The starting design is a 93-residue minibinder that sits against a bacterial KTSC domain-containing protein, pairing a short strand with one of the target's strands and laying a helix across the neighbouring surface.

Target sequence: MTRLTSLATLTVPLGGQQIELQEIDYETGGIPLLRVRIREGRRFTVFDIDPGTARAWSEAMRAWAARQADATPPGY

Starting binder: VSEEELEEVKELAKEVASKAEYPENGGGLGQFYVDEDDEKEAMEAKDRIMELLPLMTLDQLDRMIEFFRNYEDNPGLQKEMLPVLEYYKKRLQ

Folding the sequences together gives this model.
Amino acid sequence: MTRLTSLATLTVPLGGQQIELQEIDYETGGIPLLRVRIREGRRFTVFDIDPGTARAWSEAMRAWAARQADATPPGY
Amino acid sequence: VSEEELEEVKELAKEVASKAEYPENGGGLGQFYVDEDDEKEAMEAKDRIMELLPLMTLDQLDRMIEFFRNYEDNPGLQKEMLPVLEYYKKRLQ
């Protein structure tokens, strides 16, 4: 029996999309997958991604976000 | 898996294809669009398929691959299922 565990839920301010991350446990020894579930109104877009993809994606997002804070000029 | 479970996978794949929109360029079983009214059933069907695939023998996987190679009524379904089946086949070799 498949178990789904919600890991995070985010709402994108500039569109209102809801993004939910779910851990999928198939319990039969299948591919470990992370479900990225994006709701836009009545429509869902779903990605199930492997750990390597999740790592690469999260690192790129983290690095980009960190640079935005670092891009602030010193002083006025 | 049992013969009943092999038939179940075929029917579940058709159910997902009837409820979800696969992108024309494909993305595997991991990418599709689904309406809110169909979402629960589509996800449950996909997850049941994914639960059963690791339990298949090499012969069962070959039989599934042949079935989907000949499944021309829905090229999106065909494009999604074949790479997953080949992945599990490779894992056993």

The binder's strand, around Q31 to Y33, runs along target F44 to F47. Acidic residues in and just before its second helix meet target R35, R37, R39 and R42. The far end of that helix and the fourth helix reach the target loop from Y26 to I31.

All structures here are modelled, and every gain, loss or tie is an estimate from computation, with nothing measured. Each step mutates the template, the best binder so far, which is replaced only when a variant outperforms it.

What do V34D and E51Q do together? V34 makes a backbone hydrogen bond with target F44, and E51 bonds to the backbone of target M1 and T2. Computed binding stays about level. D34 forms a salt bridge with target R43, while Q51 still touches M1 but loses those bonds. The strand pairing also shifts, so that binder Q31 and Y33 bond to target V46 and F44. Gains and losses may cancel.

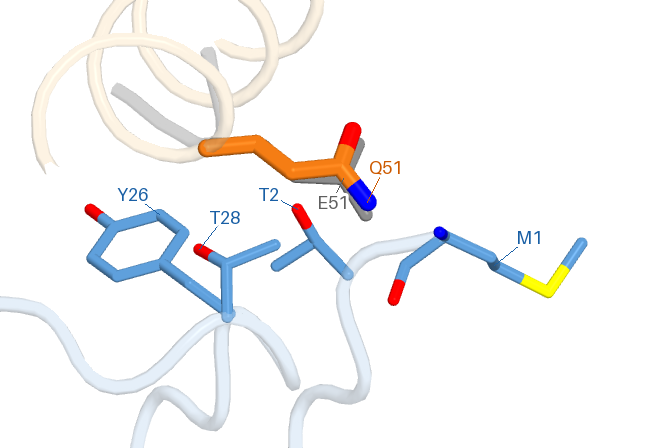
E51Q is shown with the old side chain in gray, the new one in orange, and target M1, T2, Y26 and T28 in blue. Throughout, dashed lines are the polar contacts of just the one model drawn; the text follows the consensus of the predictions, so the two can differ.

How do Y33S and E51I fare? Y33 rests against target R43 and T45, and E51 bonds to the target's first residues. The variant roughly ties with the template in silico. S33 hydrogen-bonds to target T45, and I51 lies against target M1, Y26 and T28, so nonpolar contact may stand in for the glutamate's bonds.

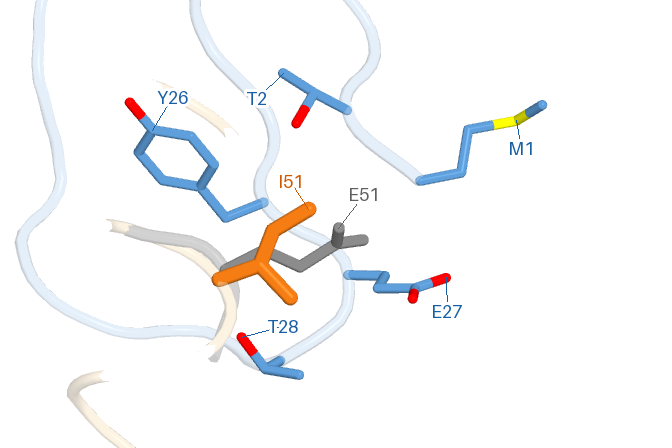
E51I appears beside target M1, T2, Y26, E27 and T28.

What follows from E4K and R91K? E4 has no lasting contact with the target, whereas R91 hydrogen-bonds to the backbone of target G29. Predicted binding hardly moves. Neither lysine holds a steady contact, which suggests that the arginine's bond is dispensable.

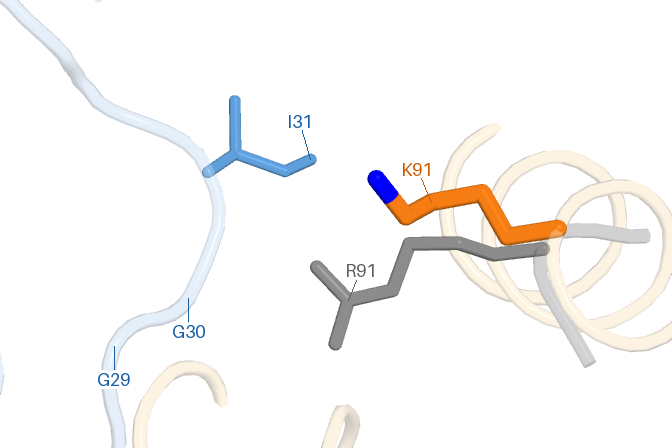
R91K is drawn with target G29, G30 and I31.

What about F32L, E51L and L55T? F32 pairs with target V46 through its backbone, E51 meets target M1 and T2, and L55 leans on target T28. By the score, little changes. L32 keeps the pairing, which needs no aromatic ring. L51 touches target M1, Y26 and T28, perhaps offsetting the contact that T55 gives up.

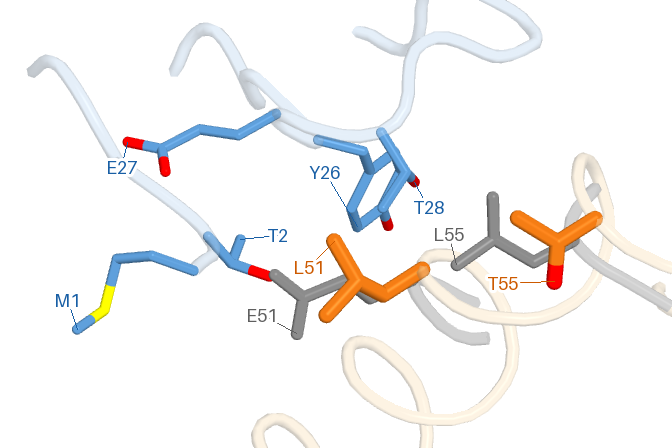
E51L and L55T are shown near target M1, T2, Y26, E27 and T28.

Does Y33S behave differently alongside M43F? Y33 touches target R43 and T45, and M43 touches target R35 and V46. The result is a comparable predicted binder. S33 hydrogen-bonds to target T45 and, through its backbone, R43. F43 keeps target V46 and trades R35 for R37, so this spot seems to accept either hydrophobic shape.

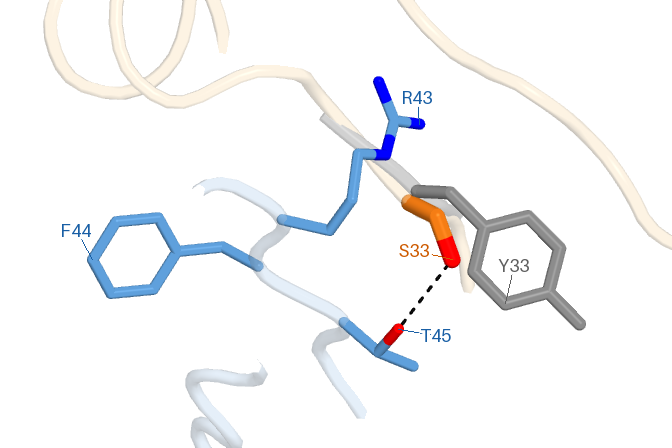
Y33S appears with target R43, F44 and T45.

What happens with E36L, Y87W and Y88F? E36 forms salt bridges with target R39 and R42. Both tyrosines touch target I31, and Y88 also bonds to its backbone. Computed binding holds steady. The bridges and that bond disappear, but L36 lies along target R39, R42 and F44, and both new rings stay on I31. Packing may matter more here than polar bonds.

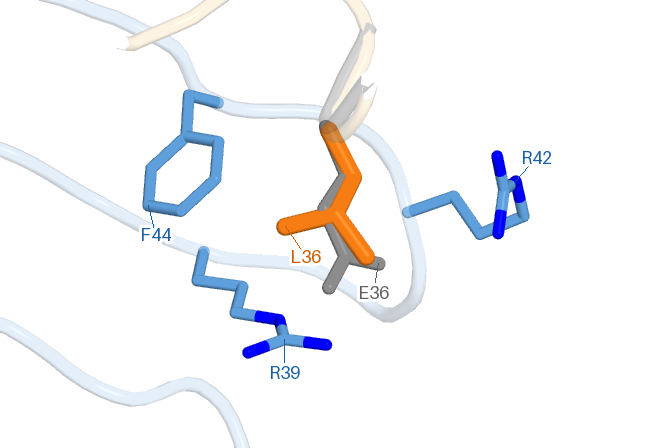
E36L is drawn beside target R39, R42 and F44.

Where do Q31Y and E51N lead? Q31 contacts target F47, and E51 bonds to target M1 and T2. The variant is on a par with the template by the score. Y31 covers target T45 and F47, while N51 hydrogen-bonds to target T2, T28 and the E27 backbone. Position 51 apparently does not need a charge.

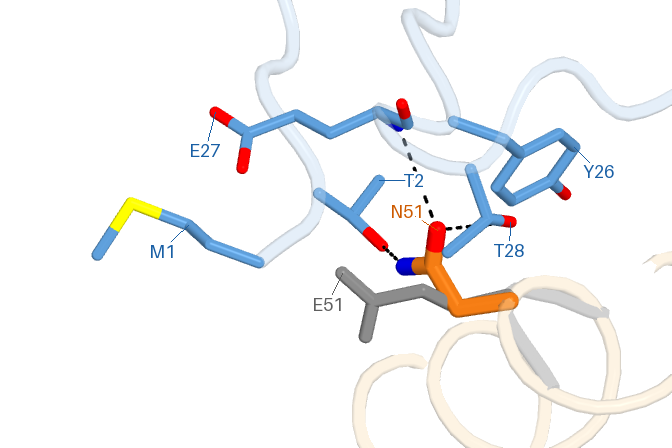
E51N is shown among target M1, T2, Y26, E27 and T28.

How do Q31M, K46R and L55M compare? Q31 touches target F47, K46 bridges to target D48 while lying near the positive R35, and L55 touches target T28. Predicted binding is essentially unchanged. Each replacement keeps those contacts, and arginine probably feels the same mix of attraction and repulsion as lysine.

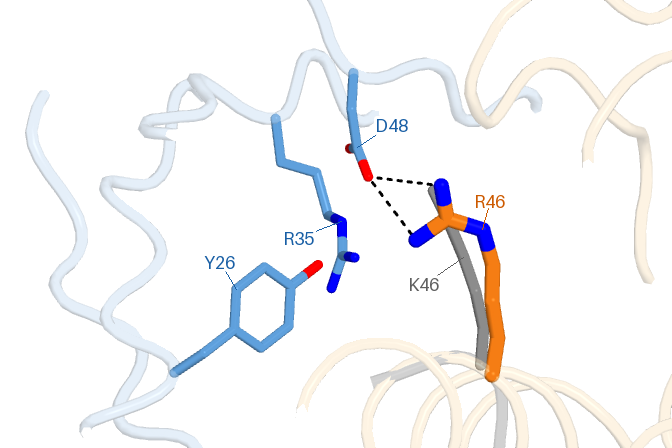
K46R appears with target Y26, R35 and D48.

What comes of E21K, D35E and L55R? E21 and D35 form salt bridges with target R43 and R42 respectively, and L55 rests on target T28. In silico, it is about even. K21 disengages, E35 takes over target R43, and R55 stays on target T28. The longer acid may partly cover for E21.

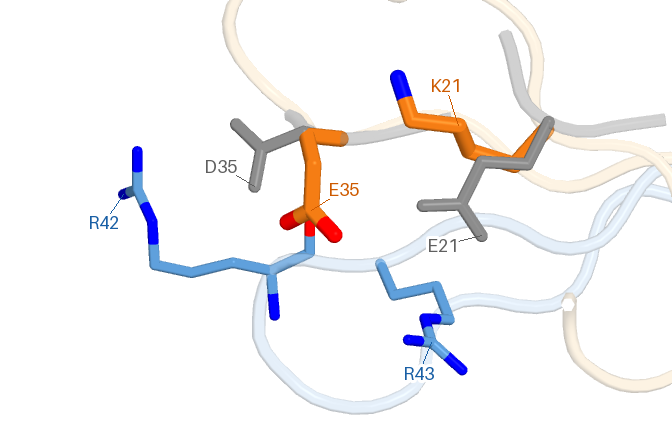
D35E and E21K are drawn with target R42 and R43.

What is the effect of P54Q with L55I? P54 sits against target G29 and G30, and L55 against target T28. Computed binding goes down. The binder cannot be placed reliably, so there are no new contacts to read. Since position 55 has tolerated several replacements, losing the proline is the likelier cause.

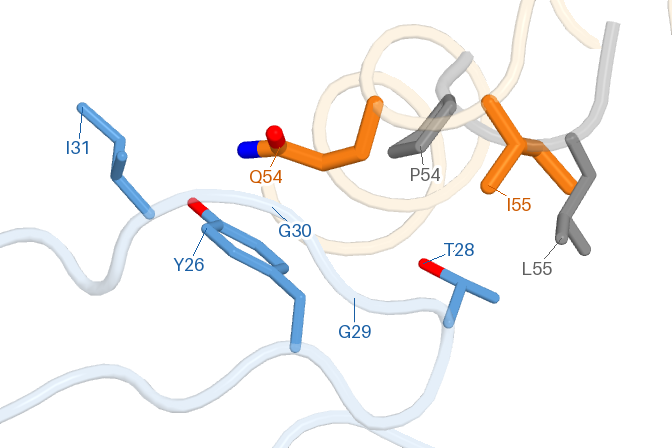
P54Q and L55I are shown with target Y26 and T28 to I31.

Do D35Y and L55D make a difference? D35 pairs with the charge of target R42, and L55 contacts target T28. The variant performs much like the template in silico. Y35 leans on target R43 and D55 only grazes target T28, suggesting that neither original contact is essential.

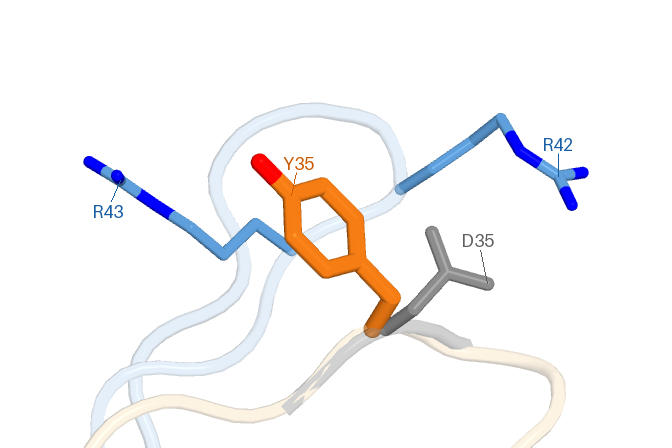
D35Y appears beside target R42 and R43.

How does the binder respond to F32Y, K46Y and P54L? F32 pairs with the backbone of target V46, K46 bridges to target D48, and P54 meets target G29 and G30. This is a poorer predicted binder. Its position on the target is uncertain. Replacing the proline may again be responsible, though the other mutations, including the loss of K46's charge, could contribute.

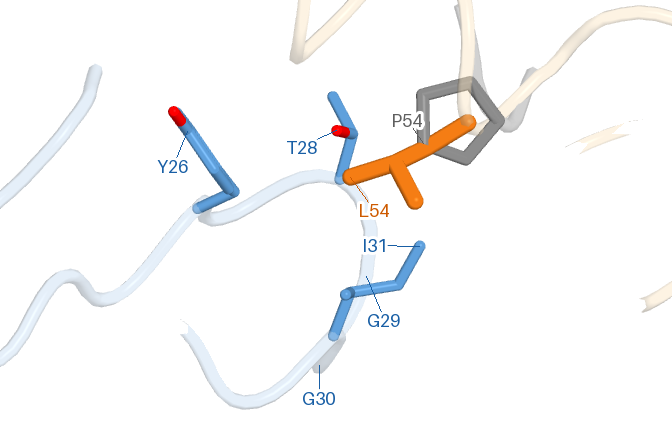
P54L is drawn with target Y26 and T28 to I31.

And E21I, D35E and P54E? The original acids bridge to target R43 and R42, while P54 lies on the target's glycine pair. The variant is inferior by the score, and no dependable arrangement emerges. Changing E21 together with D35E was tolerated earlier, which points to P54. Its compact, rigid ring may suit a close approach to glycines, although it is never mutated alone.

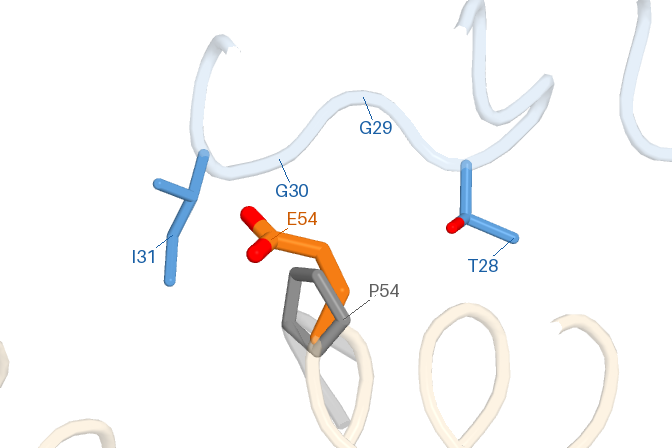
P54E is shown near target T28, G29, G30 and I31.

What do E21D and Y33F bring? E21 bridges to target R43, and Y33 rests on target R43 and T45. Computed binding goes up, and both mutations enter the template. D21 has no stable contact, but F33 packs against target F44 and V46 and bonds to the F44 backbone, while binder Q31 pairs with target V46. Binder E36 also gains a bridge to target R37. The same strand shift brought no benefit in the first step, so the ring's hydrophobic seat is a plausible reason, though neither mutation is isolated.

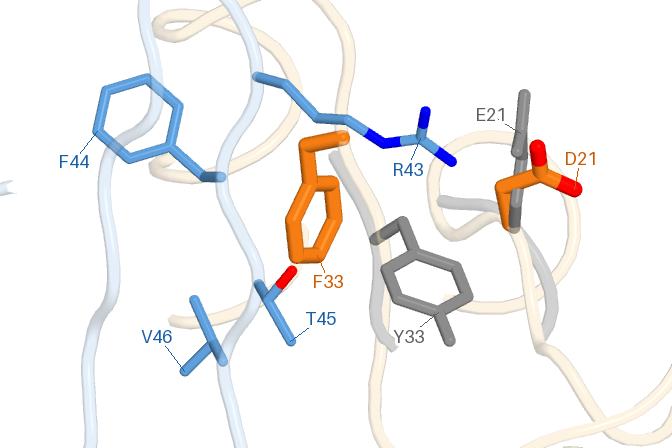
Y33F and E21D appear with target R43, F44, T45 and V46.

How do V34D and E39Y do on this template? V34 just brushes target R42, while E39 bridges to target R37 and touches F44 and V46. Predicted binding remains about the same. D34 makes only glancing contact, and Y39 lies against the glutamate's former partners, perhaps replacing charge attraction with packing.

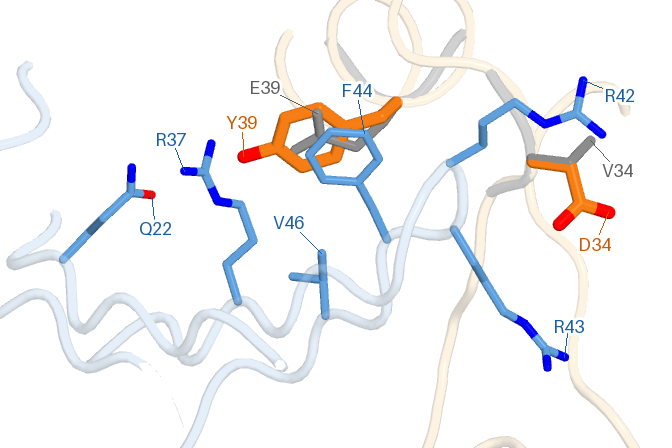
E39Y and V34D are drawn with target Q22, R37, R42, R43, F44 and V46.

What results from Q31A, E36T and M50F? Q31 pairs with the backbone of target V46, E36 bridges to target R37 and R39, and M50 touches target Y26. The variant underperforms in silico. A31 keeps the pairing, T36 loses the bridges, and F50 extends to target I31 and L33 as binder E51's bonds rearrange. Lost charge or crowding at the loop could be responsible, although E36L was tolerated on the first template.

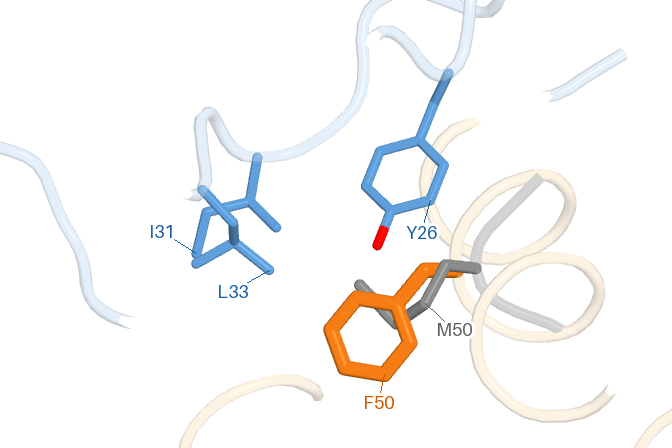
M50F is shown beside target Y26, I31 and L33.

What about Q31L, F32I and V34P? Q31 bonds to the backbone of target V46, F32 now rests on target R43, and V34 skims target R42. This variant outperforms the template in silico and replaces it. The new residues keep nearly the same contacts, which leaves the gain largely unexplained. Isoleucine's preference for strands and proline's rigidity might steady the segment.

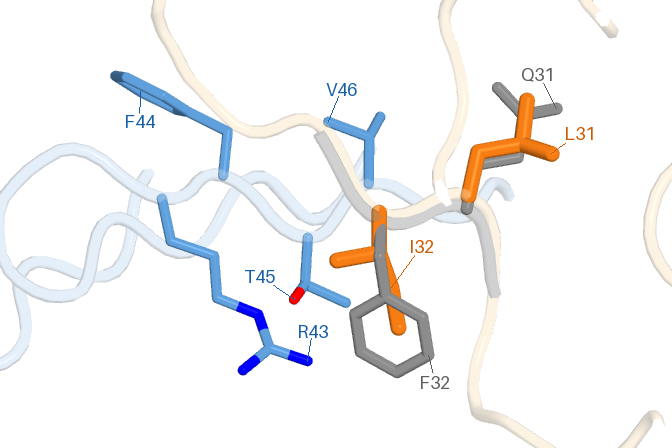
Q31L and F32I appear alongside target R43, F44, T45 and V46.

How do D47N and E51I fare together? D47 forms a salt bridge with target R35 and a hydrogen bond with target Y26, and E51 now bonds to target T2, E27 and T28. Computed binding goes down sharply. N47 hydrogen-bonds to target R35 but loses the charge pairing and the Y26 bond, and I51 cannot make the side-chain bonds. E51I was tolerated earlier, so D47N is the stronger suspect, but E51 may matter more on this template.

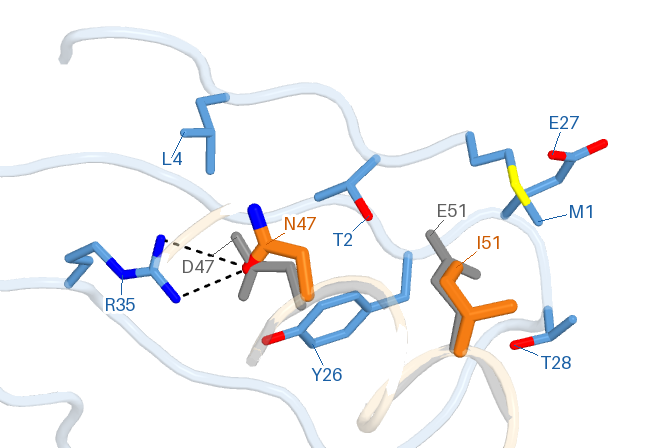
E51I and D47N are drawn with target M1, T2, L4, Y26, E27, T28 and R35.

What do D21E, Y71F and Y88H do? Neither D21 nor Y71 steadily contacts the target, while Y88 touches target G30 and I31 and bonds to the I31 backbone. The variant is a better predicted binder, and all three mutations are kept. The restored E21 grazes target R43, F71 remains out of contact, and H88 keeps the packing without the bond. Binder P54 now touches target T28. These small shifts do not clearly explain the gain.

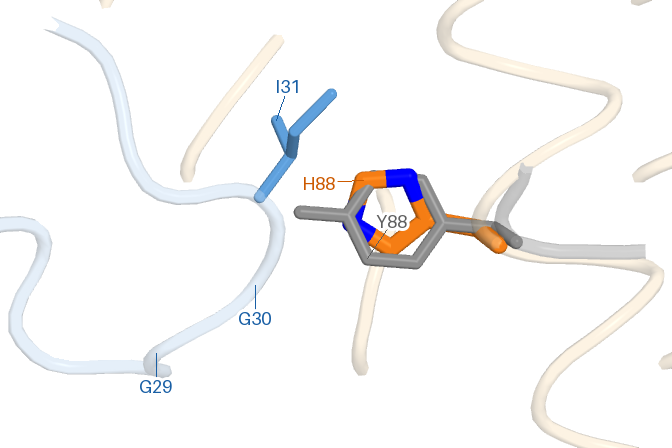
Y88H is shown with target G29, G30 and I31.

This last variant is the best overall, far superior to the start by the score. With position 21 back to glutamate, it carries Q31L, F32I, Y33F, V34P, Y71F and Y88H.

Final binder: VSEEELEEVKELAKEVASKAEYPENGGGLGLIFPDEDDEKEAMEAKDRIMELLPLMTLDQLDRMIEFFRNFEDNPGLQKEMLPVLEYHKKRLQ

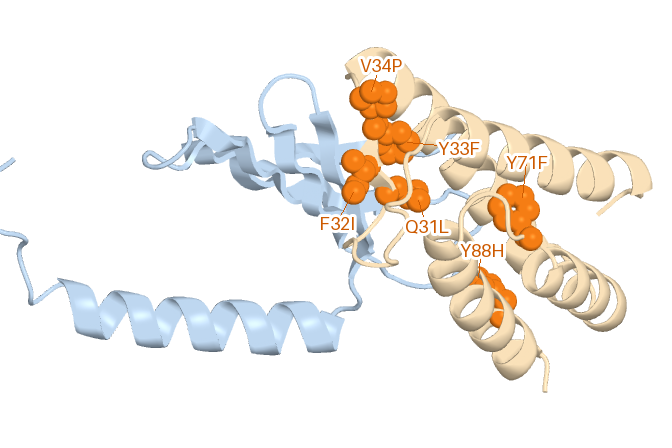
The final complex is shown with the target in pale blue, the binder in pale orange, and side chains that differ from the start as orange spheres.

Against this target, the predictions favor a hydrophobic binder strand whose backbone at 31 and 33 pairs with target V46 and F44. The best version reads leucine, isoleucine, phenylalanine and proline from 31 to 34, though these residues arrive in groups and their separate contributions are unknown.

Along the second helix, the predictions favor keeping aspartate at 47, facing target R35 and Y26, and proline at 54, beside the target's T28 to G30 loop. The best design also keeps acids at 35, 36 and 39 near the target's arginines, methionines at 43 and 50 against target V46 and Y26, a positive residue at 46 for target D48, and rings at 87 and 88 over target I31. The acids at 35, 36 and 39 can each give way to a large side chain that packs instead, and positions 51 and 55 accept varied chemistry on the starting template.

The changes to avoid, each seen only in combination, are replacing P54, removing the charges at 47 and 51 together, and pairing a bulky ring at 50 with shortened side chains at 31 and 36.